Changing a nanobody against a Propionibacteriales toxin

Target, a toxin from Propionibacteriales (possibly one domain of it): MFGSGVDPAGPTSYLGLVTEDPIVAPSALKHGLDEPEILHAYRNPVRIWHLGDGFTMIVGPNQSAIFLEIGYVDGDHVHVIVHAMRAREKFLR

Starting nanobody, numbered sequentially along the chain like the target: QVQLVESGGGLVQAGGSLRLACIASGRTVSSYNMAWFRQAPGKEREFVAAILAIDGSPYYGESVKGRFTISRDNAKNTVYLQMNRLKPEDTAVYFCAAHAPPYSPGVPPDELDFWGQGTQVTVSS

Predicted starting complex, target first:
């Protein structure tokens, strides 16, 4: 069955207001961060590294303005967050 | 294409103030998380400040917190960095950067992050 398309995003989607929720893998929870703070940082990167093989590292703040480093990989339809912890100094540079 | 041009750098005495501007063209600054970074000769690049696309919340590096203020003027498509109580340690090239949220279906893949050319700030003692 062909032709069941998804309509292109409108102008408001262009502003990044509509996001698909990522999956938070168990490995991302190893350092004791809560999913809400992980997701806040994921959605608000202030630094991005594209490290190859579908792996991306970002730094972004949680709701308390603490910078987190978040690593994710490409899944079928979503990003899968596999790493999360308070940002090490080398990722604040 | 998004283009970022910094201005407002220069020579200033310690204790003085400067205001940097980052003027964007091609796309609106409100679509991106906007940030300032700086790099002194022989040193690694350092995060200075950011302002988030989603709600305009500002964030600061520890070395500048309380002295610098980031702001955004959407009508002028410009992000500012007000730098007060400048110290010789603030001497650096200051870069403006734009980073798209990870899931931004209206942003082309080749427009996810951009950097300006930089503006020199020199603080004399």
């Amino acid at each position: 069955m062909f032709g069941s398309g998804v309509d292109p995003a409108g102008p408001t989607s262009y502003l990044g207001l509509v996001t698909e929720d990522p999956i938070v893998a168990p490995s991302a929870l190893k350092h004791g961060l809560d999913e809400p703070e992980i997701l806040h940082a994921y959605r608000n990167p202030v630094r991005i590294w594209h490290l190859g093989d579908g792996f991306t590292m970002i730094v972004g703040p949680n709701q308390s303005a603490i910078f987190l480093e978040i690593g994710y990989v490409d899944g079928d339809h979503v990003h899968v967050i596999v790493h999360a912890m308070r940002a090490r100094e080398k990722f604040l540079r | 294409q998004v283009q970022l041009v910094e201005s407002g750098g220069g020579l200033v005495q310690a204790g003085g103030s400067l205001r940097l501007a980052c003027i964007a063209s091609g796309r609106t600054v409100s679509s991106y998380n906007m940030a300032w970074f700086r790099q002194a000769p022989g040193k690694e690049r350092e995060f200075v400040a950011a302002i988030l696309a989603i709600d305009g919340s500002p964030y600061y590096g520890e070395s500048v917190k309380g002295r610098f203020t980031i702001s955004r003027d959407n009508a002028k498509n410009t992000v500012y960095l007000q730098m007060n109580r400048l110290k010789p340690e603030d001497t650096a090239v200051y870069f403006c950067a734009a980073h798209a949220p990870p899931y931004s279906p209206g942003v082309p893949p080749d427009e996810l992050d951009f950097w300006g050319q930089g503006t020199q700030v020199t603080v004399s003692s």

All structures and binding outcomes here are computational predictions, and none has been measured.

The first mutant was Arg27Pro + Ser31Arg + Tyr59Pro. Arg27 and Ser31 in CDR1 had no stable target contacts, while Tyr59 in CDR2 lay against the target's Pro61, Ala65 and Phe67. Predicted affinity decreased, and the complex could not be modelled reliably. Proline may have left this hydrophobic patch uncovered, although the CDR1 changes could also have contributed.

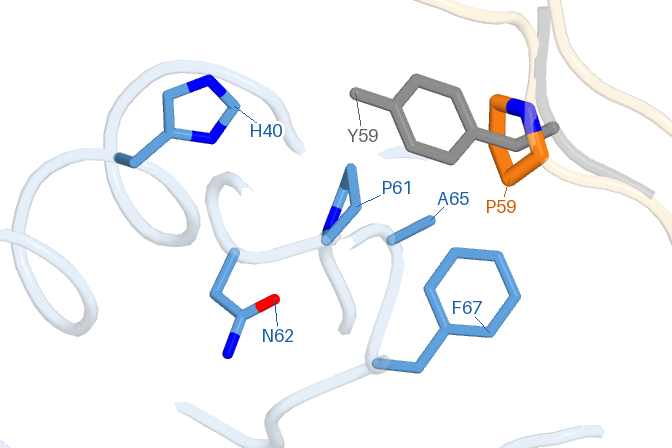
Tyr59Pro overlaid on the earlier pose, with the old side chain gray, the new one orange and target residues, including Pro61, Ala65 and Phe67, blue. Here and below, any dashes link polar atoms that lie close in one sampled model; only those that persist from model to model count as bonds in the text.

Ser31Val + Tyr59Trp again changed the non-contacting Ser31 and the tyrosine covering the target's Pro61, Ala65 and Phe67. It lowered predicted affinity and gave no dependable binding geometry. Tryptophan is aromatic too, but its larger ring system may have fitted the patch poorly.

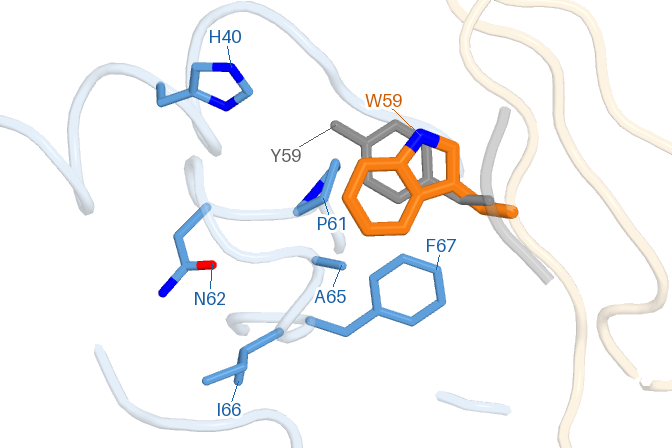
Tyr59Trp beside target Pro61, Ala65 and Phe67.

Ala35Arg + Tyr59Phe + Tyr103Asp altered Tyr59 together with Ala35, which grazed the target's Val46, and CDR3's Tyr103, which rested on target Thr19 and Glu20. Predicted affinity fell sharply, leaving the placement uncertain. Phenylalanine lacks only the hydroxyl, so crowding by Arg35 or repulsion between Asp103 and the target's Glu20 seemed likelier causes.

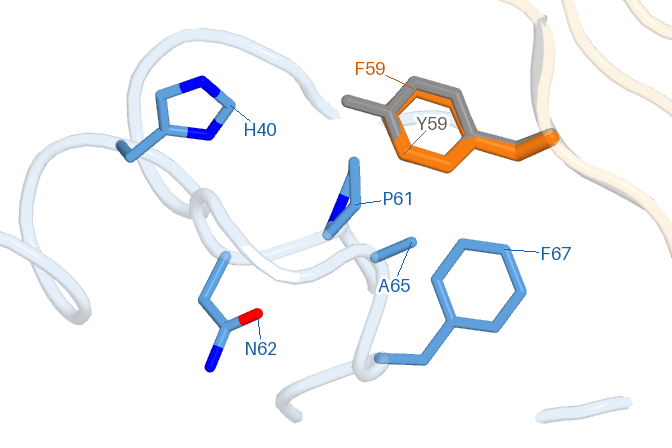
Tyr59Phe overlaid on the earlier pose near target Pro61, Ala65 and Phe67.

In Leu52His + Pro105Gln, the CDR2 leucine had contacted the target's Asn44, and the CDR3 proline had no regular partner. A large decrease in predicted affinity followed, without a trustworthy model of the complex. A polar ring may have suited the leucine's site badly, or losing proline may have loosened CDR3.

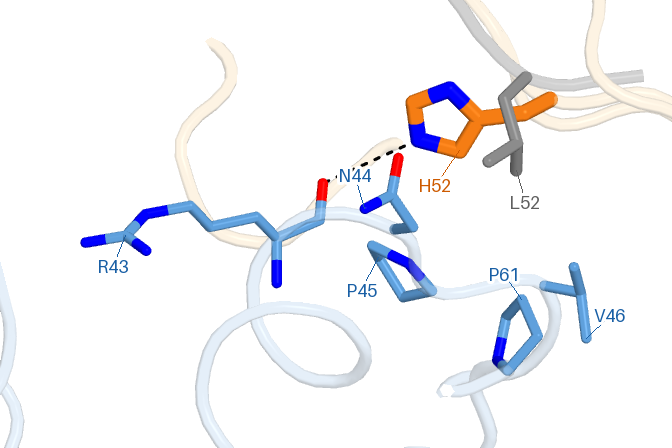
Leu52His near target Asn44, Val46 and Pro61.

Leu52Tyr + Pro105Leu + Gly106Lys + Glu111Arg changed the same positions, along with the non-contacting Gly106 and Glu111, which brushed the target's Tyr14. Predicted affinity dropped steeply, and no reliable arrangement emerged. Extra bulk beside target Asn44, the loss of a flexible glycine and the added positive charge were all possible causes.

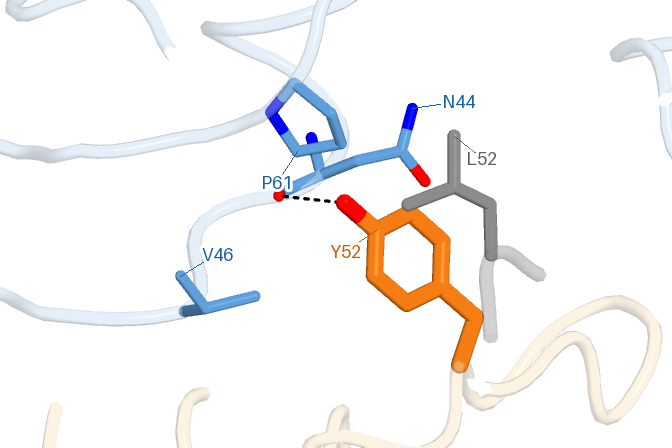
Leu52Tyr near target Asn44, Val46 and Pro61.

Tyr103Phe + Pro108Phe replaced the CDR3 tyrosine lying against target Thr19 and Glu20 and a proline with no lasting contact. This pair also greatly decreased predicted affinity, and the binding mode was unresolved. Since position 103 kept its ring, exchanging the rigid Pro108 for a bulky residue may have mattered more, by reshaping the loop.

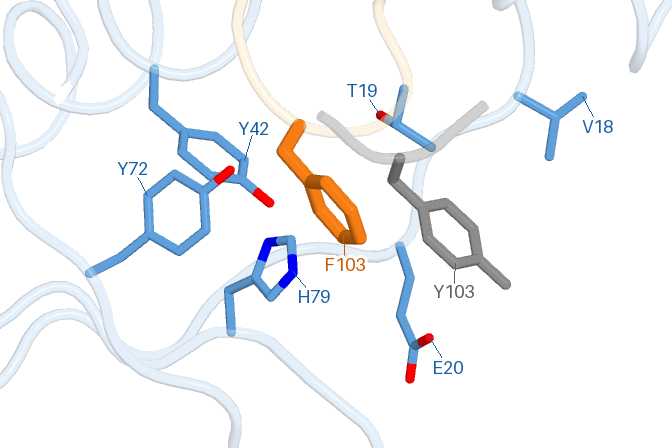
Tyr103Phe overlaid on the earlier pose near target Thr19, Glu20 and His79.

Pro102Arg + Pro105Leu removed two CDR3 prolines, of which only Pro102 touched the target, at Tyr42, Arg43 and Pro45. Predicted affinity went down, with no dependable structure to inspect. An arginine near the target's Arg43 could have been repelled, and the loop may have lost useful stiffness.

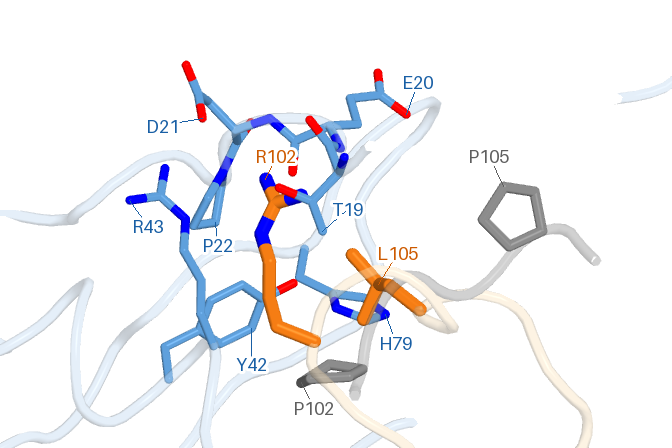
Pro102Arg + Pro105Leu overlaid on the earlier pose near target Thr19, Tyr42 and Arg43.

Arg27Trp + Thr28Ser changed two CDR1 residues that had no consistent contact with the target. Predicted affinity increased, and this mutant replaced the starting design as the running best. Neither new residue engaged the target, but the nanobody shifted and its Tyr103 drew back from target Thr19. These contacts did not explain the gain.

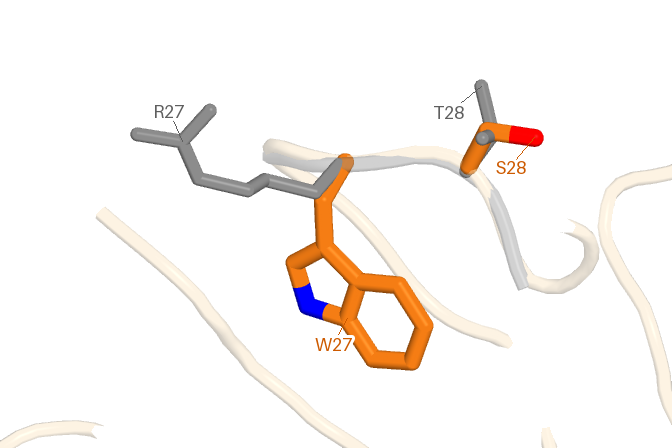
Arg27Trp + Thr28Ser, with the old binder overlaid on the new pose and no target residue near enough to draw.

On this background came Leu52Pro + Tyr59Ile + Pro105Arg. Leu52 now touched the target's Pro61 as well as Asn44, Tyr59 still covered its patch, and Pro105 remained without a partner. Predicted affinity decreased greatly, and the nanobody could not be placed with confidence. Shrinking both CDR2 side chains probably stripped cover from the surface around target Pro61.

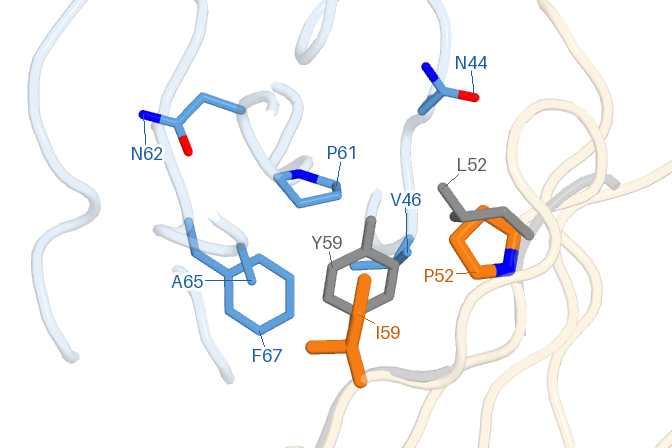
Tyr59Ile + Leu52Pro overlaid on the earlier pose near target Asn44, Pro61, Ala65 and Phe67.

Next was Trp27Arg + His99Ile + Tyr103Pro + Pro109Lys. In CDR3, His99 had hydrogen-bonded to the backbone of target Val46 and lain along Val46, Arg47 and Ile48, while Tyr103 only skimmed Thr19. Trp27 and Pro109 had no stable contacts. Predicted affinity rose, making this the running best, with arginine restored at 27 and Ser28 retained.

The nanobody shifted again. Ile99 gave up the hydrogen bond and settled against the target's Pro45, Val46 and Ile48, a nonpolar surface that plausibly suited an aliphatic side chain. The backbones of Pro103 and Lys109 hydrogen-bonded to target His79 and His50, respectively, and Lys109 also leaned on His50. Arg27 remained unengaged. The unchanged Pro105 reached target Asp74, His77 and Val78, while the nanobody's Asp113 lost its hydrogen bond to target His50. With so much rearranged, no single change could be credited.

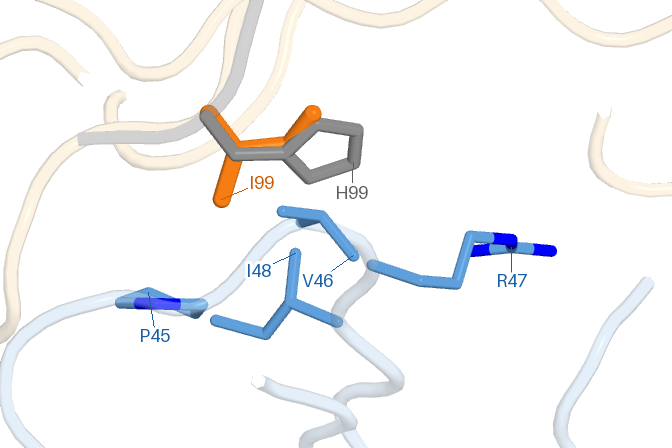
His99Ile beside target Pro45, Val46, Arg47 and Ile48.

Pro105Val + Val107Tyr altered the CDR3 proline that now met target Asp74, His77, Val78 and His79, plus a valine without a regular partner. The result was another increase in predicted affinity, and both changes entered the running best. Val105 kept the proline's contacts except His79, and Tyr107 lightly touched the target's Tyr14. A compact branched residue may have fitted well near target Val78, or the new ring may have helped, but the contacts changed too little to say.

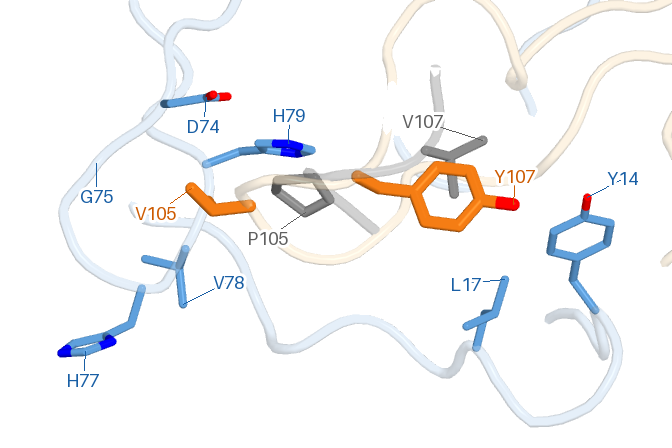
Pro105Val + Val107Tyr near target Tyr14, Asp74, His77 and Val78.

The following mutant was Tyr32Leu + Asn33Phe + Ile54Phe + Phe114Tyr. In CDR1, Tyr32 touched and hydrogen-bonded to target Tyr14, while Asn33 lay against target Asn44 and Pro45 and hydrogen-bonded to the Pro45 backbone. Ile54 grazed target Asn44, and Phe114 had no steady partner. Predicted affinity was much lower, and no credible complex formed in the models. Neither new CDR1 side chain could make hydrogen bonds, which probably contributed.

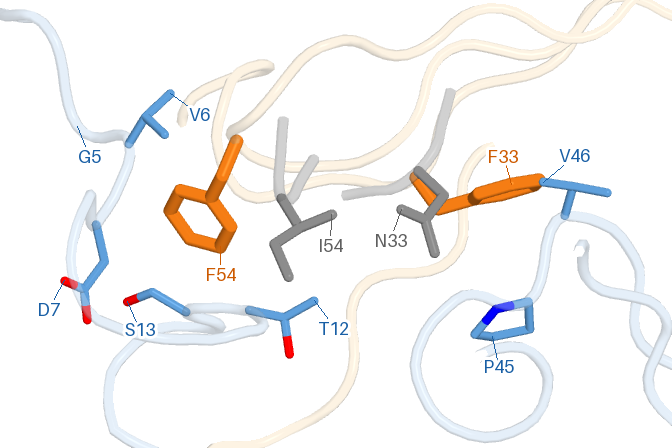
Asn33Phe + Ile54Phe overlaid on the earlier pose near target Thr12, Pro45 and Val46.

Val29Ile + Pro58Thr + Asp110Ser changed one residue in each CDR, none in sustained contact with the target. Predicted affinity increased, and the mutant became the running best. The new side chains made no stable contacts either. However, Arg27 now lay against target Ala9 and Gly10 and hydrogen-bonded to the Ala9 backbone, while Lys109 lost its backbone bond to target His50 and Leu112 left target Ile48. The benefit was probably indirect, perhaps through a repositioned CDR1.

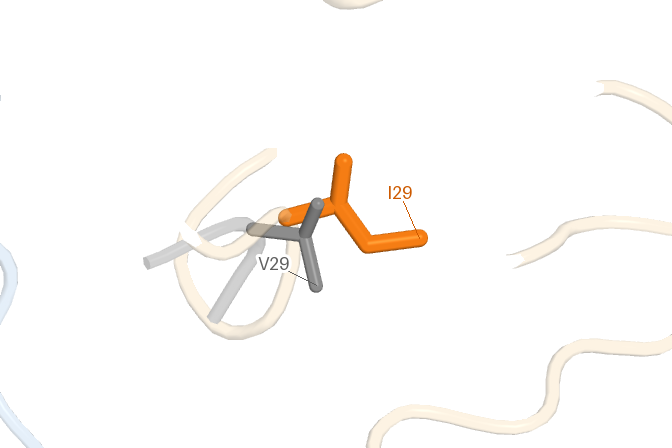
Val29Ile, with no target residue near enough to draw.

Ser28Pro + Leu52Tyr + Pro103His + Tyr107Ile was built on that design. Ser28 had no lasting contact, Leu52 met target Asn44, and Pro103 skimmed target Pro11, Thr19 and His79. Tyr107 by now rested on target Gly10, Pro11 and Tyr14. Predicted affinity fell a long way, and the placement became unreliable. Isoleucine probably could not replace the flat ring at 107, though bulk at 52 or altered loop shapes could equally have been responsible.

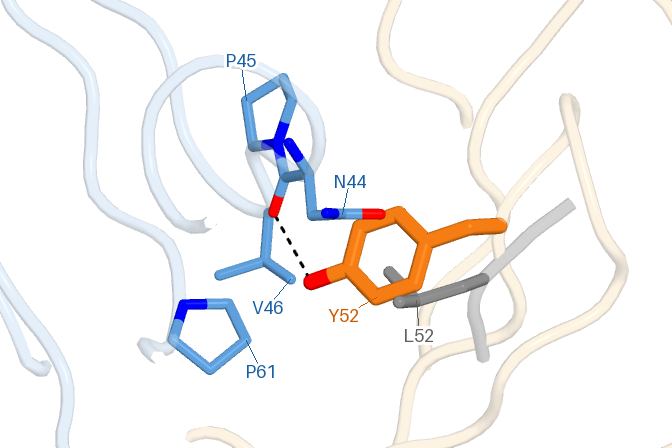
Leu52Tyr near target Asn44, Pro45, Val46 and Pro61.

Tyr32Val + Tyr59Asp + Tyr107Trp replaced three tyrosines: Tyr32 against target Pro11, Tyr59 on the patch around target Phe67, and Tyr107 over target Gly10, Pro11 and Tyr14. There was a large decrease in predicted affinity, with no well-defined pose. A carboxylate on a hydrophobic patch was a likely cost, so the result said little about tryptophan itself.

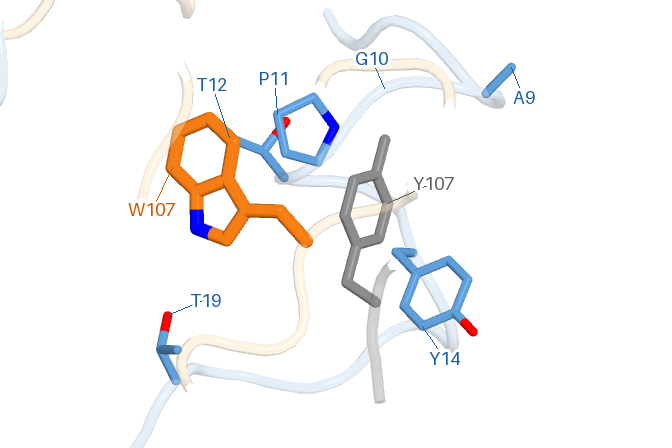
Tyr107Trp overlaid on the earlier pose near target Gly10, Pro11 and Tyr14.

Ala50Tyr + Leu52Tyr + Val105Tyr + Tyr107Met changed Tyr107 and three aliphatic residues. Ala50 had touched target Val46, Leu52 target Asn44, and Val105 target Asp74, His77 and Val78. Predicted affinity dropped heavily, and the complex was again poorly determined. The added rings may have crowded sites that smaller residues already filled.

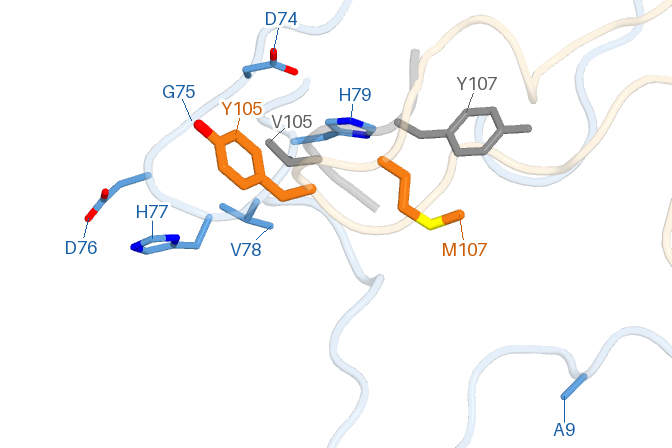
Val105Tyr + Tyr107Met near target Ala9, Asp74, His77 and Val78.

Ala100Glu + Val105Pro + Tyr107Val + Asp113Gly restored the original residues at 105 and 107, which faced target Val78 and Tyr14. It also replaced Ala100, against target Pro11, and Asp113, which touched target Ile48 and was again hydrogen-bonded to His50. Predicted affinity decreased steeply, without a reliable pose. Undoing a favorable pair, placing a charge beside target Pro11 and removing the hydrogen bond could each have contributed.

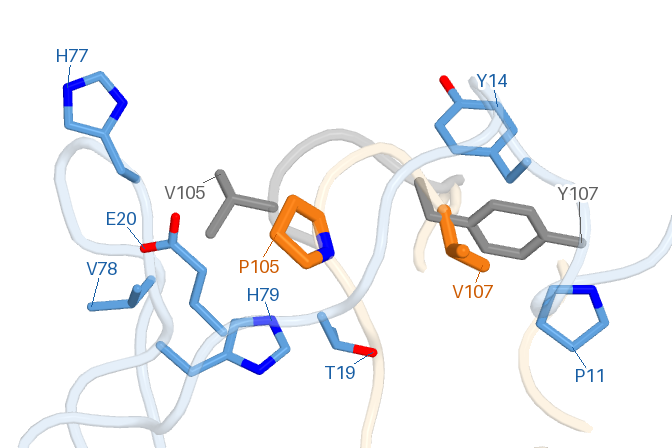
Val105Pro + Tyr107Val overlaid on the earlier pose near target Pro11, Tyr14, His77 and Val78.

Pro102Leu + Tyr107Val + Asp113Gly repeated two of those changes and replaced the proline nestled against target Tyr42, Arg43 and Pro45. Predicted affinity again fell greatly. The nanobody moved, and Leu102 met target Tyr42, Pro45 and Tyr72, with a hydrogen bond between its backbone and that of Arg43. Lys109 and Leu112 gained contacts with target His50 and Ile48. However, Val107 had no stable partner, Gly113 only brushed target Ile48, and Arg27 left target Ala9 and Gly10. Releasing the target's N-terminal segment and the His50 hydrogen bond apparently outweighed the gains.

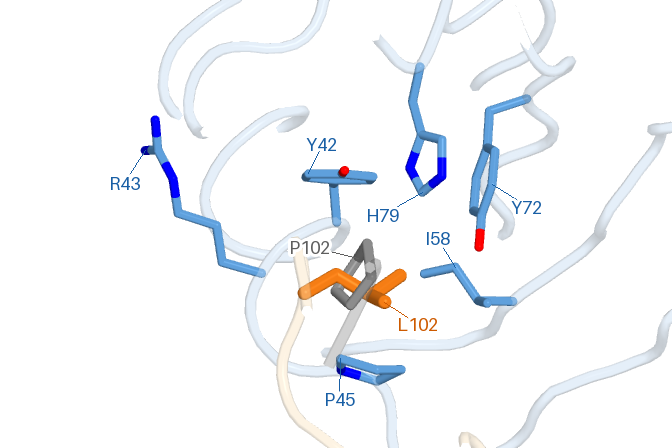
Pro102Leu among target Tyr42, Arg43, Pro45 and Tyr72.

Tyr59Leu + Asp113Gly changed the ring on target Pro61, Ala65 and Phe67 and the aspartate at target Ile48 and His50. A large decrease in predicted affinity resulted, and no dependable complex was obtained. Leucine, though hydrophobic, may have covered the patch less well, and glycine could not reproduce the side-chain hydrogen bond.

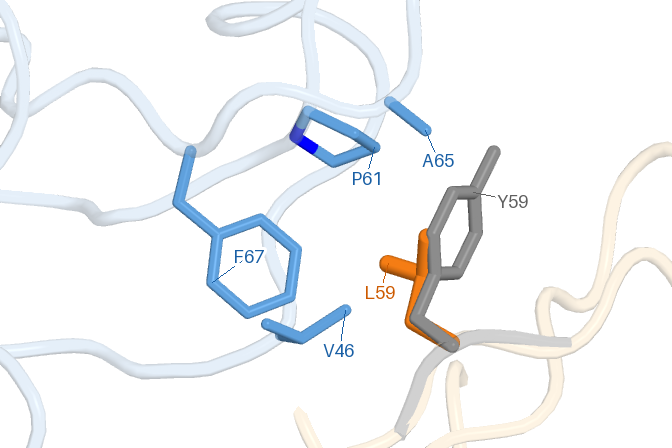
Tyr59Leu overlaid on the earlier pose near target Pro61, Ala65 and Phe67.

The best design overall was therefore the one completed by Val29Ile + Pro58Thr + Asp110Ser, which also carried Thr28Ser + His99Ile + Tyr103Pro + Pro105Val + Val107Tyr + Pro109Lys. Its predicted affinity was far higher than at the start, and its interface was modelled with confidence.

Final nanobody: QVQLVESGGGLVQAGGSLRLACIASGRSISSYNMAWFRQAPGKEREFVAAILAIDGSTYYGESVKGRFTISRDNAKNTVYLQMNRLKPEDTAVYFCAAIAPPPSVGYPKSELDFWGQGTQVTVSS

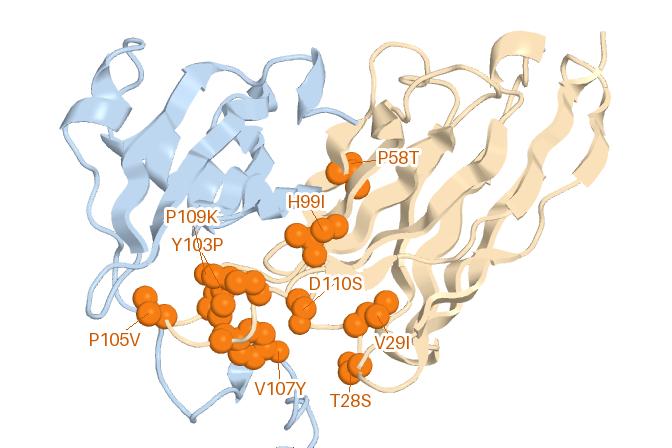
The final complex, with the target pale blue, the nanobody pale orange and side chains differing from the start as orange spheres.

For this target, the predictions favored a nonpolar center, with the nanobody's Ile99 on target Pro45, Val46 and Ile48, flanked by a small Ala50 and by Leu52 and Pro102. They favored tyrosine at 59 over target Pro61, Ala65 and Phe67, a compact valine at 105 beside target Val78, and Arg27, Tyr32, Ala100 and Tyr107 along the target segment from Ala9 to Tyr14. Polar support came from Asn33 bonding to the target's Pro45 backbone, Asp113 bonding to target His50, and salt bridges from Lys109 to target Asp74 and Glu44 to target Arg93. The framework contributed further through Phe37 and Trp115 on target Arg47, and Phe47 on target Phe67 and the Leu92 backbone.

The predictions disfavored mutants that replaced Tyr59 or Leu52, put large residues at 33, 35 or 50, placed charges at 100 or 102, or removed Tyr107 or Asp113. Because every mutant combined several changes, these preferences were inferences from recurring patterns and modelled contacts, and none was established for a single residue alone.